Student: The target is a KilA-N domain-containing protein from Bacteroides faecis: MNTNQIFQYNGSPITFHRGDNVMVNATEMAKPFGKSPKDFLKTEQTKTYVKALSEVRKILSSDLVQVIYGDNGGTWMHEDVALVFVE

The starting design is a 90-residue minibinder: MSLEERLRRLFKENPPMGFTLVGIFMIRYQDEFEEVLKKRGLSMDDFIELLRDSKKFIKFMAMVVELYKSGGYDSVEKVVEMFEKFLDEQ

Co-folded model of the target and the binder:
Amino acid sequence: MNTNQIFQYNGSPITFHRGDNVMVNATEMAKPFGKSPKDFLKTEQTKTYVKALSEVRKILSSDLVQVIYGDNGGTWMHEDVALVFVE
Amino acid sequence: MSLEERLRRLFKENPPMGFTLVGIFMIRYQDEFEEVLKKRGLSMDDFIELLRDSKKFIKFMAMVVELYKSGGYDSVEKVVEMFEKFLDEQ
Repeated sequence: MNTNQIFQYNGSPITFHRGDNVMVNATEMAKPFGKSPKDFLKTEQTKTYVKALSEVRKILSSDLVQVIYGDNGGTWMHEDVALVFVE
Repeated sequence: MSLEERLRRLFKENPPMGFTLVGIFMIRYQDEFEEVLKKRGLSMDDFIELLRDSKKFIKFMAMVVELYKSGGYDSVEKVVEMFEKFLDEQ
């Protein structure tokens, strides 16, 4: 169907997207993982990390965390950000 | 403590982390994995079904984490080698 793949975590779908980098739908992670993308992203620690990651990887901060509307909507996180989010 | 034993502890303490890392790995190298599987008469769906066995999933996750920690995560050659080794051991 395209570059999106869905894997189930305890019956809850979590969508991964393959592009130049792997992106993960963190909104879908919220319920099964007991984590909030909004709460995570609002902290100064996260903002500092995303900025540092942006500089090291040469990736715009807006490409590390994206808010998408419509089909497959949600907060999408670059693979490196998603790994910190789920810690 | 063995690598597998350490990873079983990590998985019990943070299953979302293990799941996420494996998911990223599978998507990032999807084409390479599909080619390896095709040579063995298998589809990606066959592989996903194999991983429903928790012992096999934990072993695969352990190999992925080891590769990640060793710096082999970005080497297609090492990723394919790891994947072939996993399949050969099943």

Where do they meet?

Tutor: The binder's second helix lies across target strands and helices bearing Phe7, Tyr9, Phe16, Met29, Phe33 and Leu83, with charged Arg18 and Glu79 alongside. Every structure and outcome here is a computed prediction, with no experimental measurement behind it.

Student: The first mutant changes binder Asn14 to Thr, Phe19 to Ile and Ile27 to Leu. On the target, Asn14 grazes Val86, Phe19 nestles among Phe7, Tyr9, Phe16 and Phe33, and Ile27 meets Phe16 and Val22. What happens?

Tutor: It is predicted to be deleterious, with no reliable binding pose. All three substitutions roughly preserve polarity, so shape may matter.

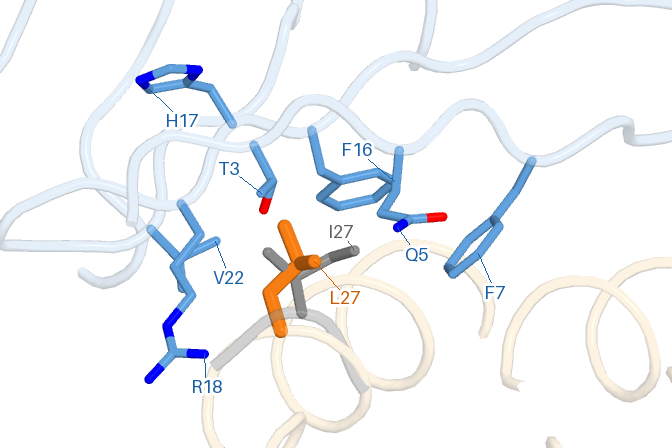
Ile27 to Leu, with the old side chain gray, the new one orange, and target residues including Phe16 and Val22 blue. These views use one predicted model apiece and draw its polar contacts as dashes; a bond that most other predictions lack is treated as absent in the text.

Student: What about Gln30 to Leu, Ile48 to Met and Met63 to Leu? Gln30 brushes target Gln5 and Arg18, Ile48 in helix 3 brushes target Phe7, and Met63 has no stable contact.

Tutor: These are predicted to be strongly beneficial, and this mutant becomes the parent for further substitutions. Leu30 packs against target Gln5 and Met48 against target Phe7, while binder Asn14 gains a hydrogen bond to target Val86's backbone. Nonpolar side chains probably tighten loose contacts, though no substitution can be credited alone.

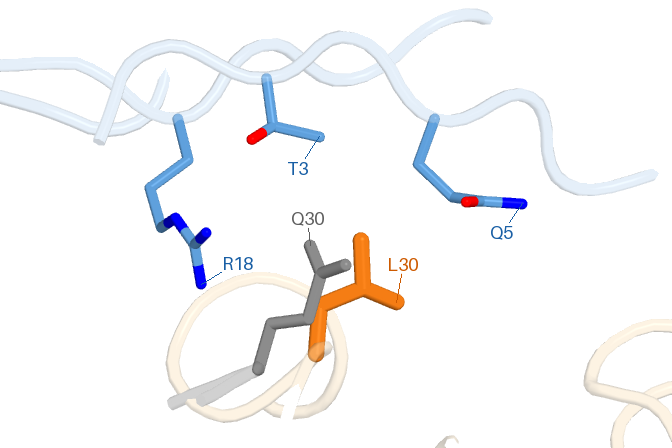
Gln30 to Leu beside target Thr3, Gln5 and Arg18.

Student: And Phe19 to Tyr, in the target's aromatic cluster, with Met48 to Leu, against target Phe7?

Tutor: The pair is predicted to be strongly deleterious. No dependable pose emerges, so contacts cannot say which is responsible.

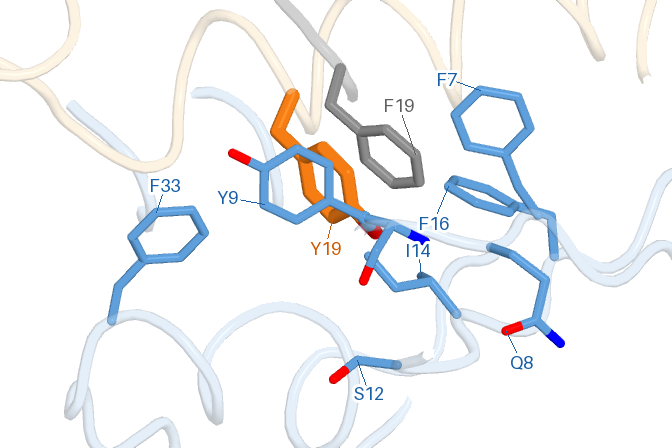
Phe19 to Tyr among target Phe7, Tyr9, Phe16 and Phe33.

Student: How about Met26 to Lys and Arg52 to Lys? Met26 rests on target Phe7, and Arg52 skims target Asn10.

Tutor: The prediction is deleterious. Lys26 still reaches target Phe7, but binder Met44 and Met48 lose that ring, and Lys52 holds no contact. A charge may disturb this hydrophobic cluster.

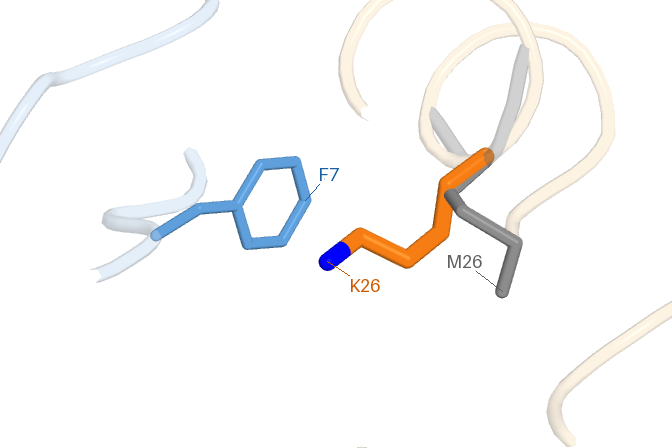
Met26 to Lys beside target Phe7.

Student: Next come Pro16 to Trp, Ile27 to Glu and Glu34 to Asn. Pro16 touches target Phe33, Ile27 lies across the target's strands, and Glu34 grazes target Gln5.

Tutor: Together they are predicted to be highly deleterious, leaving the binder's placement uncertain. Burying glutamate near target Phe16 and Val22 is one plausible cost.

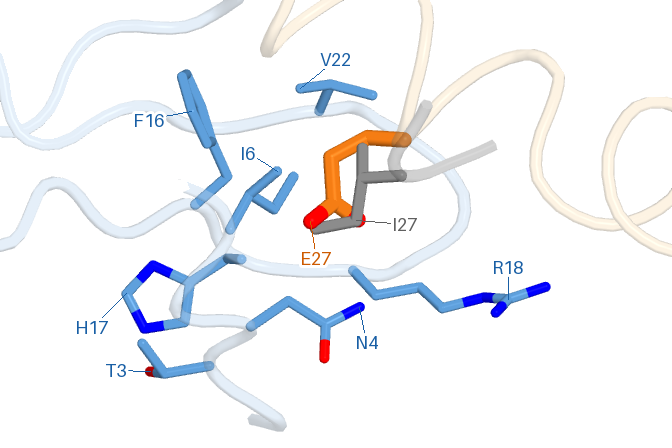
Ile27 to Glu near target Phe16, Arg18 and Val22.

Student: What of Asn14 to His and Thr20 to Val? Asn14, in a loop, bonds to target Val86, and Thr20 touches target Met29 and Leu83.

Tutor: This is predicted to be strongly deleterious. Val20 meets target Phe33, Leu83 and Val86, but His14 loses its hold, and binder Ile27 loses a backbone hydrogen bond to target Arg18. Those losses may outweigh the new packing.

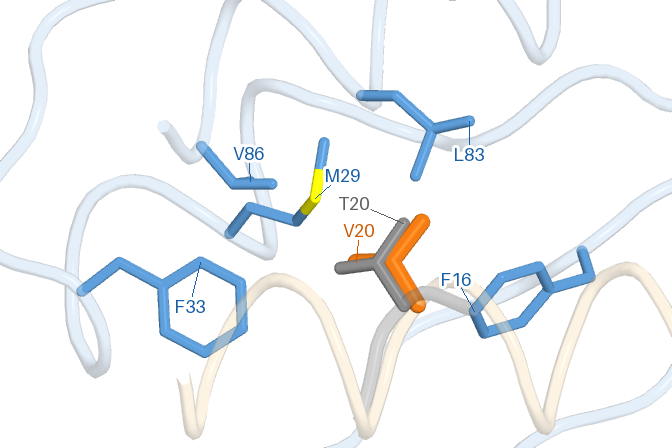
Thr20 to Val among target Met29, Phe33, Leu83 and Val86.

Student: Consider Pro16 to Asn, Asp31 to Gln and Met48 to Phe. Pro16 and Met48 touch target Phe33 and Phe7 respectively, and Asp31 forms a salt bridge with target Arg18.

Tutor: A large deleterious effect is predicted, without a trustworthy pose. Neutral glutamine cannot keep the salt bridge, which may contribute.

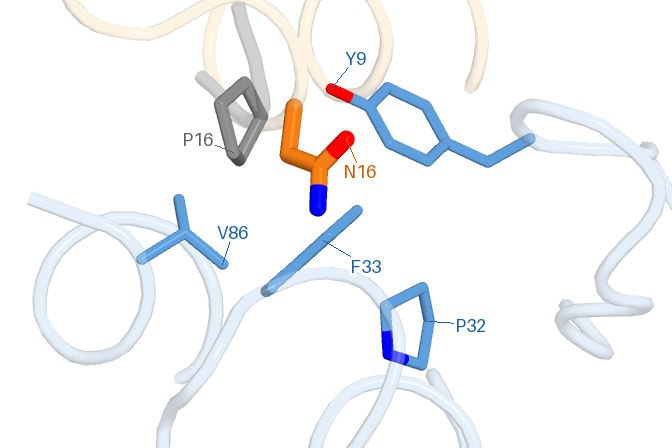
Pro16 to Asn, overlaid on the parent's pose, near target Tyr9, Phe33 and Val86.

Student: And Phe19 to Trp, Leu21 to Ile and Arg28 to His? Phe19 occupies the aromatic cluster, Leu21 touches target Leu83, and Arg28 pairs with target Glu79.

Tutor: The set is predicted to be strongly deleterious. Trp19 retains only target Phe7 and Tyr9, Ile21 loses contact, and His28 trades the salt bridge for a hydrogen bond. Tryptophan may be too bulky to settle in.

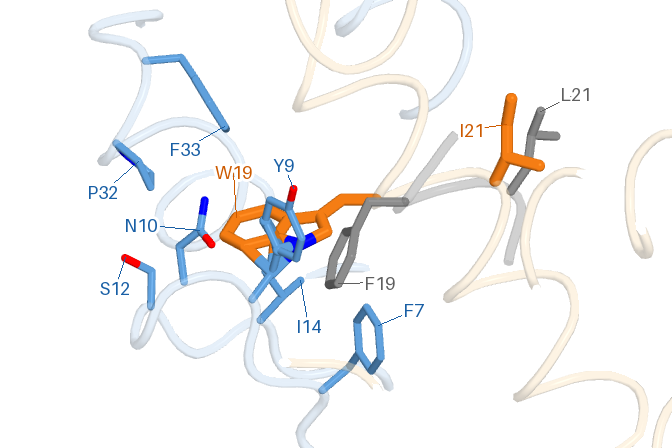
Phe19 to Trp and Leu21 to Ile, with target Phe7, Tyr9 and Phe33.

Student: What about Arg6 to Phe, Phe19 to Tyr and Ile27 to Val? Arg6 has no stable contact, while the others meet the target's aromatic cluster and strands.

Tutor: The prediction is highly deleterious, and no convincing complex forms. Valine may be too short to span the strands, but the effects cannot be separated.

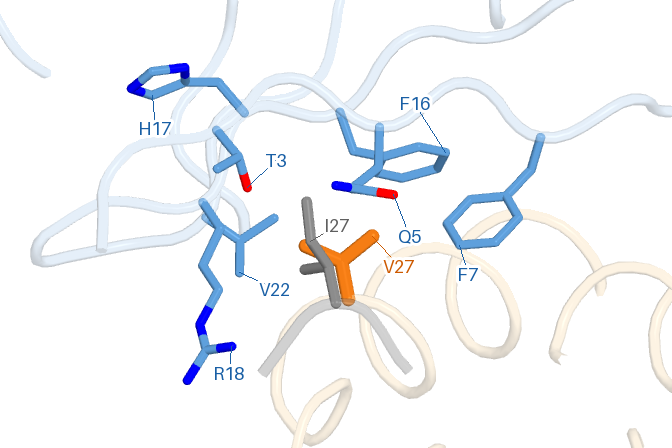
Ile27 to Val near target Gln5, Phe16, Arg18 and Val22.

Student: Then Pro15 to Leu, at a glancing contact with target Tyr9, plus Phe19 to Met in the cluster?

Tutor: These are predicted to be strongly deleterious, with the pose unresolved. Flexible methionine may replace a flat ring poorly among aromatic neighbors.

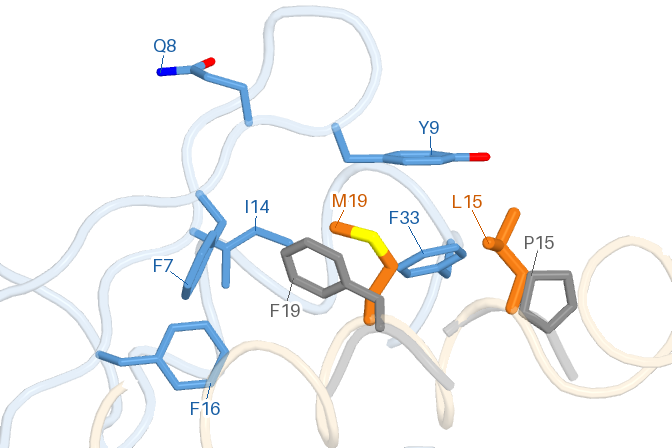
Phe19 to Met and Pro15 to Leu near target Phe7, Tyr9 and Phe33.

Student: How do Leu21 to Glu, Asp31 to Tyr and Glu34 to Val fare? The originals touch target Leu83, pair with target Arg18 and graze target Gln5, respectively.

Tutor: They are predicted to be severely deleterious and give no reliable placement. Putting charge beside a leucine and removing a salt bridge could both hurt.

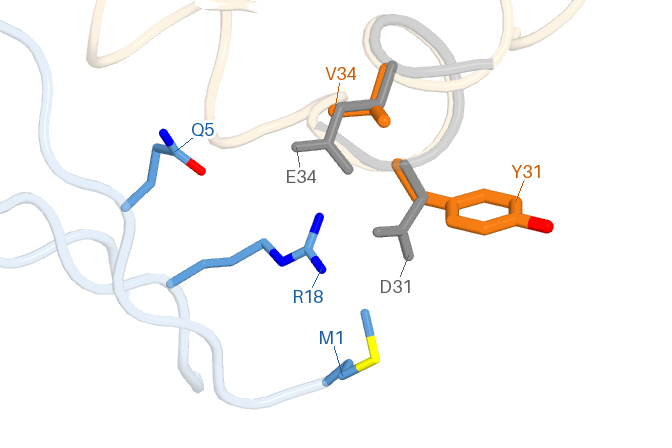
Asp31 to Tyr and Glu34 to Val, overlaid on the parent's pose, near target Gln5 and Arg18.

Student: Next are Pro16 to Met, Phe19 to Tyr and Thr20 to Leu. Pro16 touches target Phe33, Phe19 the aromatic cluster, and Thr20 target Met29 and Leu83.

Tutor: This combination is predicted to be beneficial and becomes the parent. On the target, Met16 reaches Met29, Ala30, Phe33, Lys35 and Val86, while Leu20 settles among Phe16, Val24, Met29, Ala82, Leu83 and Val86. Binder Tyr19 and Gly23 gain backbone hydrogen bonds with target Tyr9. Larger hydrophobic side chains probably fill the site better. Tyr19 also appears in two deleterious mutants, so its value may depend on its neighbors.

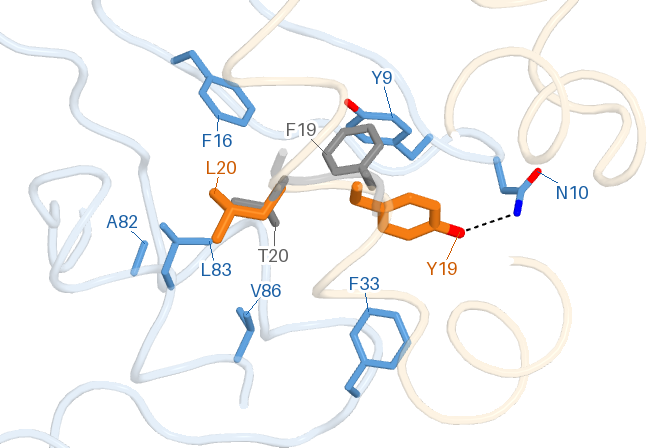
Phe19 to Tyr and Thr20 to Leu among target Tyr9, Phe16, Phe33 and Leu83.

Student: What of Arg28 to Trp, Asp31 to Glu and Arg52 to Phe? Arg28 now skims target Arg18, Asp31 pairs with it, and Arg52 rests on target Asn10.

Tutor: A strongly deleterious result is predicted. Trp28 lodges against target Arg18, Val22 and Glu79, but the binder shifts, Glu31 and Phe52 hold no contact, and the bonds to target Tyr9 disappear. Accommodating tryptophan may pull the helix out of position.

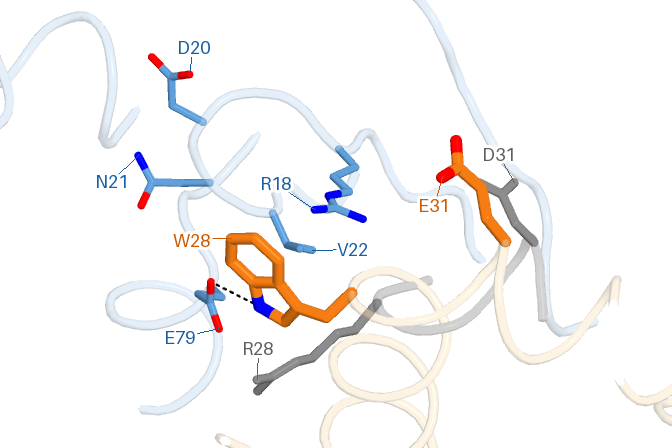
Arg28 to Trp and Asp31 to Glu near target Arg18, Val22 and Glu79.

Student: And Ile24 to Glu with Arg52 to Lys, where the parent touches target Glu79 and Asn10 respectively?

Tutor: That is predicted to be deleterious. Glu24 packs against target Phe16 and Leu83 but sits close to target Glu79, likely causing repulsion. Lys52 loses contact, and the bonds to target Tyr9 break.

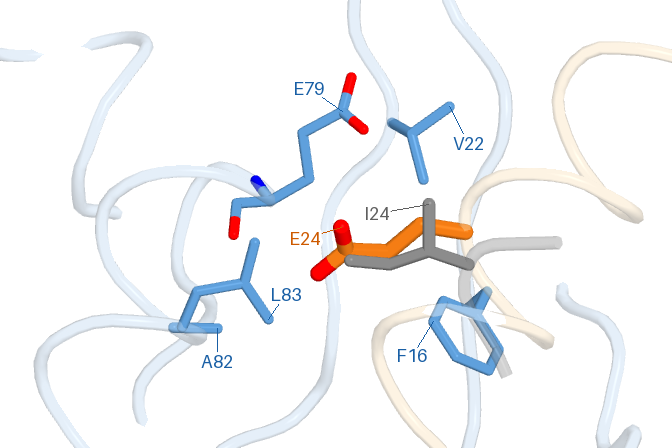
Ile24 to Glu near target Phe16, Glu79 and Leu83.

Student: Consider Ile24 to Phe, Ile27 to Lys and Met48 to Gln. On the target, Ile24 meets Glu79, Ile27 the strands, and Met48 Phe7 and Tyr9.

Tutor: The prediction is strongly deleterious, with no credible pose. Polar side chains at 27 and 48 probably suit those largely nonpolar patches badly.

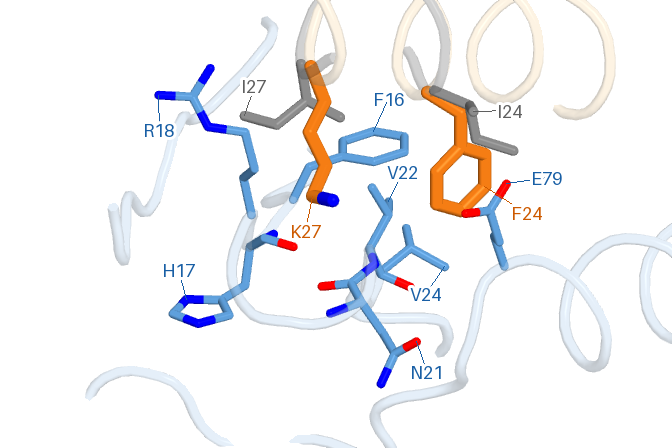
Ile27 to Lys and Ile24 to Phe, overlaid on the parent's pose, near target Phe16, Arg18 and Glu79.

Student: How about Tyr19 to Phe, Leu20 to Met and Asp31 to Ser? Tyr19 bonds to target Tyr9, Leu20 fills the hydrophobic pocket, and Asp31 pairs with target Arg18.

Tutor: These are predicted to be highly deleterious. Phe19 and Met20 still pack, but Ser31 hardly reaches target Arg18, and the backbone bonds with target Tyr9 vanish. Losing these polar anchors may explain it.

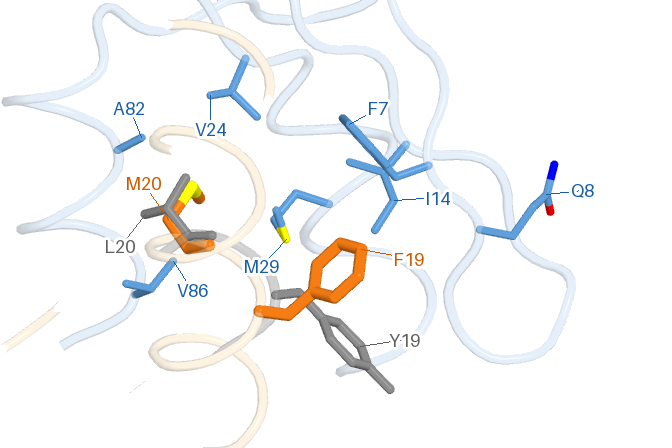
Leu20 to Met and Tyr19 to Phe among target Phe7, Ile14, Met29 and Val86.

Student: What about Leu20 to Gln, Leu21 to Met and Asp31 to Glu? Leu20 occupies that pocket, Leu21 brushes target Leu83, and Asp31 holds its salt bridge.

Tutor: A large deleterious effect is predicted, and the pose is uncertain. Burying a polar amide in the pocket is a likely cost.

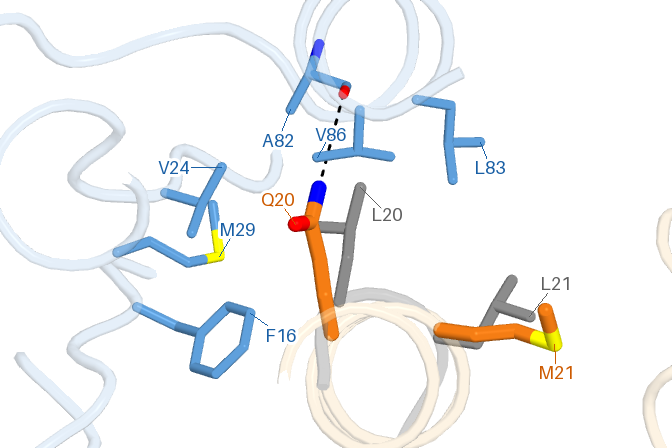
Leu20 to Gln and Leu21 to Met near target Phe16, Met29 and Leu83.

Student: And Arg6 to Phe in helix 1, with Val76 to Ala in helix 5? Neither has a lasting target contact.

Tutor: The pair is predicted to be neutral, so the parent stays. Both remain off the interface, which probably explains it.

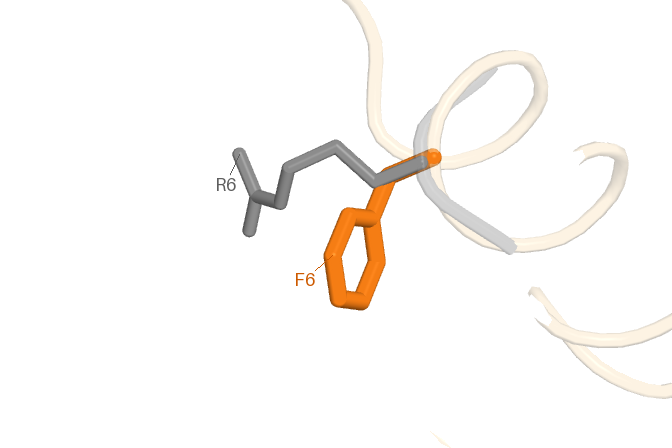
Arg6 to Phe, with no target residue near enough to draw.

Student: What of Val22 to Thr and Met61 to Leu? Val22 grazes target Tyr9, and Met61 in helix 4 has no stable contact.

Tutor: They are predicted to be beneficial, and both are kept. Thr22 hydrogen-bonds to target Tyr9, while Leu61 stays off the interface. Adding a hydroxyl with little change in shape plausibly helps, though Leu61 may contribute indirectly.

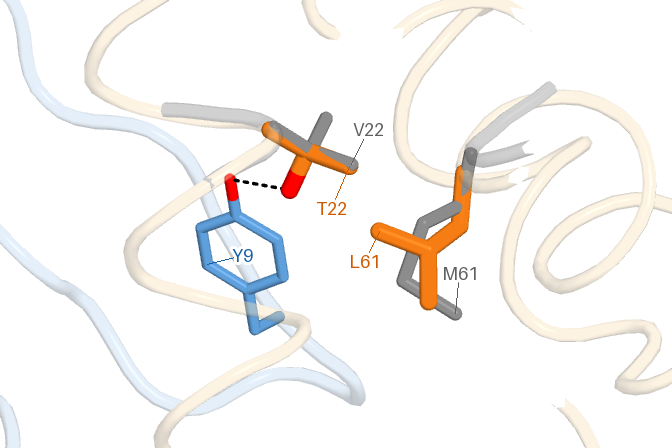
Val22 to Thr and Met61 to Leu, with target Tyr9.

Student: Which design is best overall?

Tutor: That last mutant, predicted to be far better than the start, carries Met16, Tyr19, Leu20, Thr22, Leu30, Met48, Leu61 and Leu63: MSLEERLRRLFKENPMMGYLLTGIFMIRYLDEFEEVLKKRGLSMDDFMELLRDSKKFIKFLALVVELYKSGGYDSVEKVVEMFEKFLDEQ

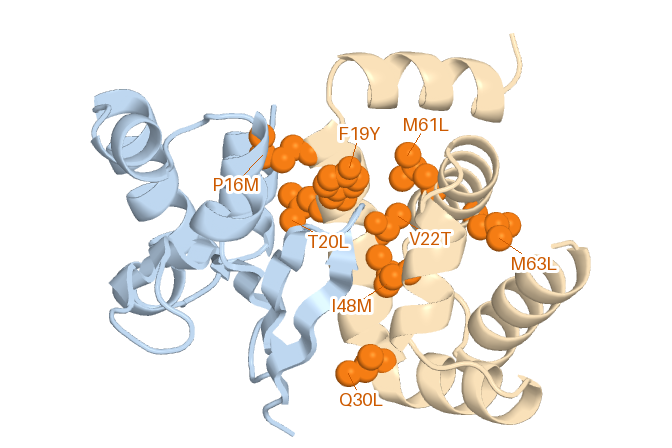
The final complex, with the target pale blue, the binder pale orange, and side chains that differ from the start as orange spheres.

Student: So what does this target want from a binder?

Tutor: The predictions favor a hydrophobic helix face with polar anchors, though substitutions come in groups, so individual roles are inferred. Binder Met16 and Leu20 fill the region around target Met29 and Val86, and position 19 suits Phe or, alongside those two, Tyr. Binder Ile27 covers the strands, while Met26, Leu30, Met44 and Met48 surround target Phe7.

The favored anchors are hydrogen bonds from binder Tyr19, Thr22 and Gly23 to target Tyr9 and from binder Asn14 to target Val86, plus salt bridges from binder Arg28 and Asp31 to target Glu79 and Arg18 respectively. The predictions disfavor mutants with charge at 21, 24, 26 or 27, glutamine at 20, tryptophan or a nonaromatic residue at 19, or a replacement for Asp31.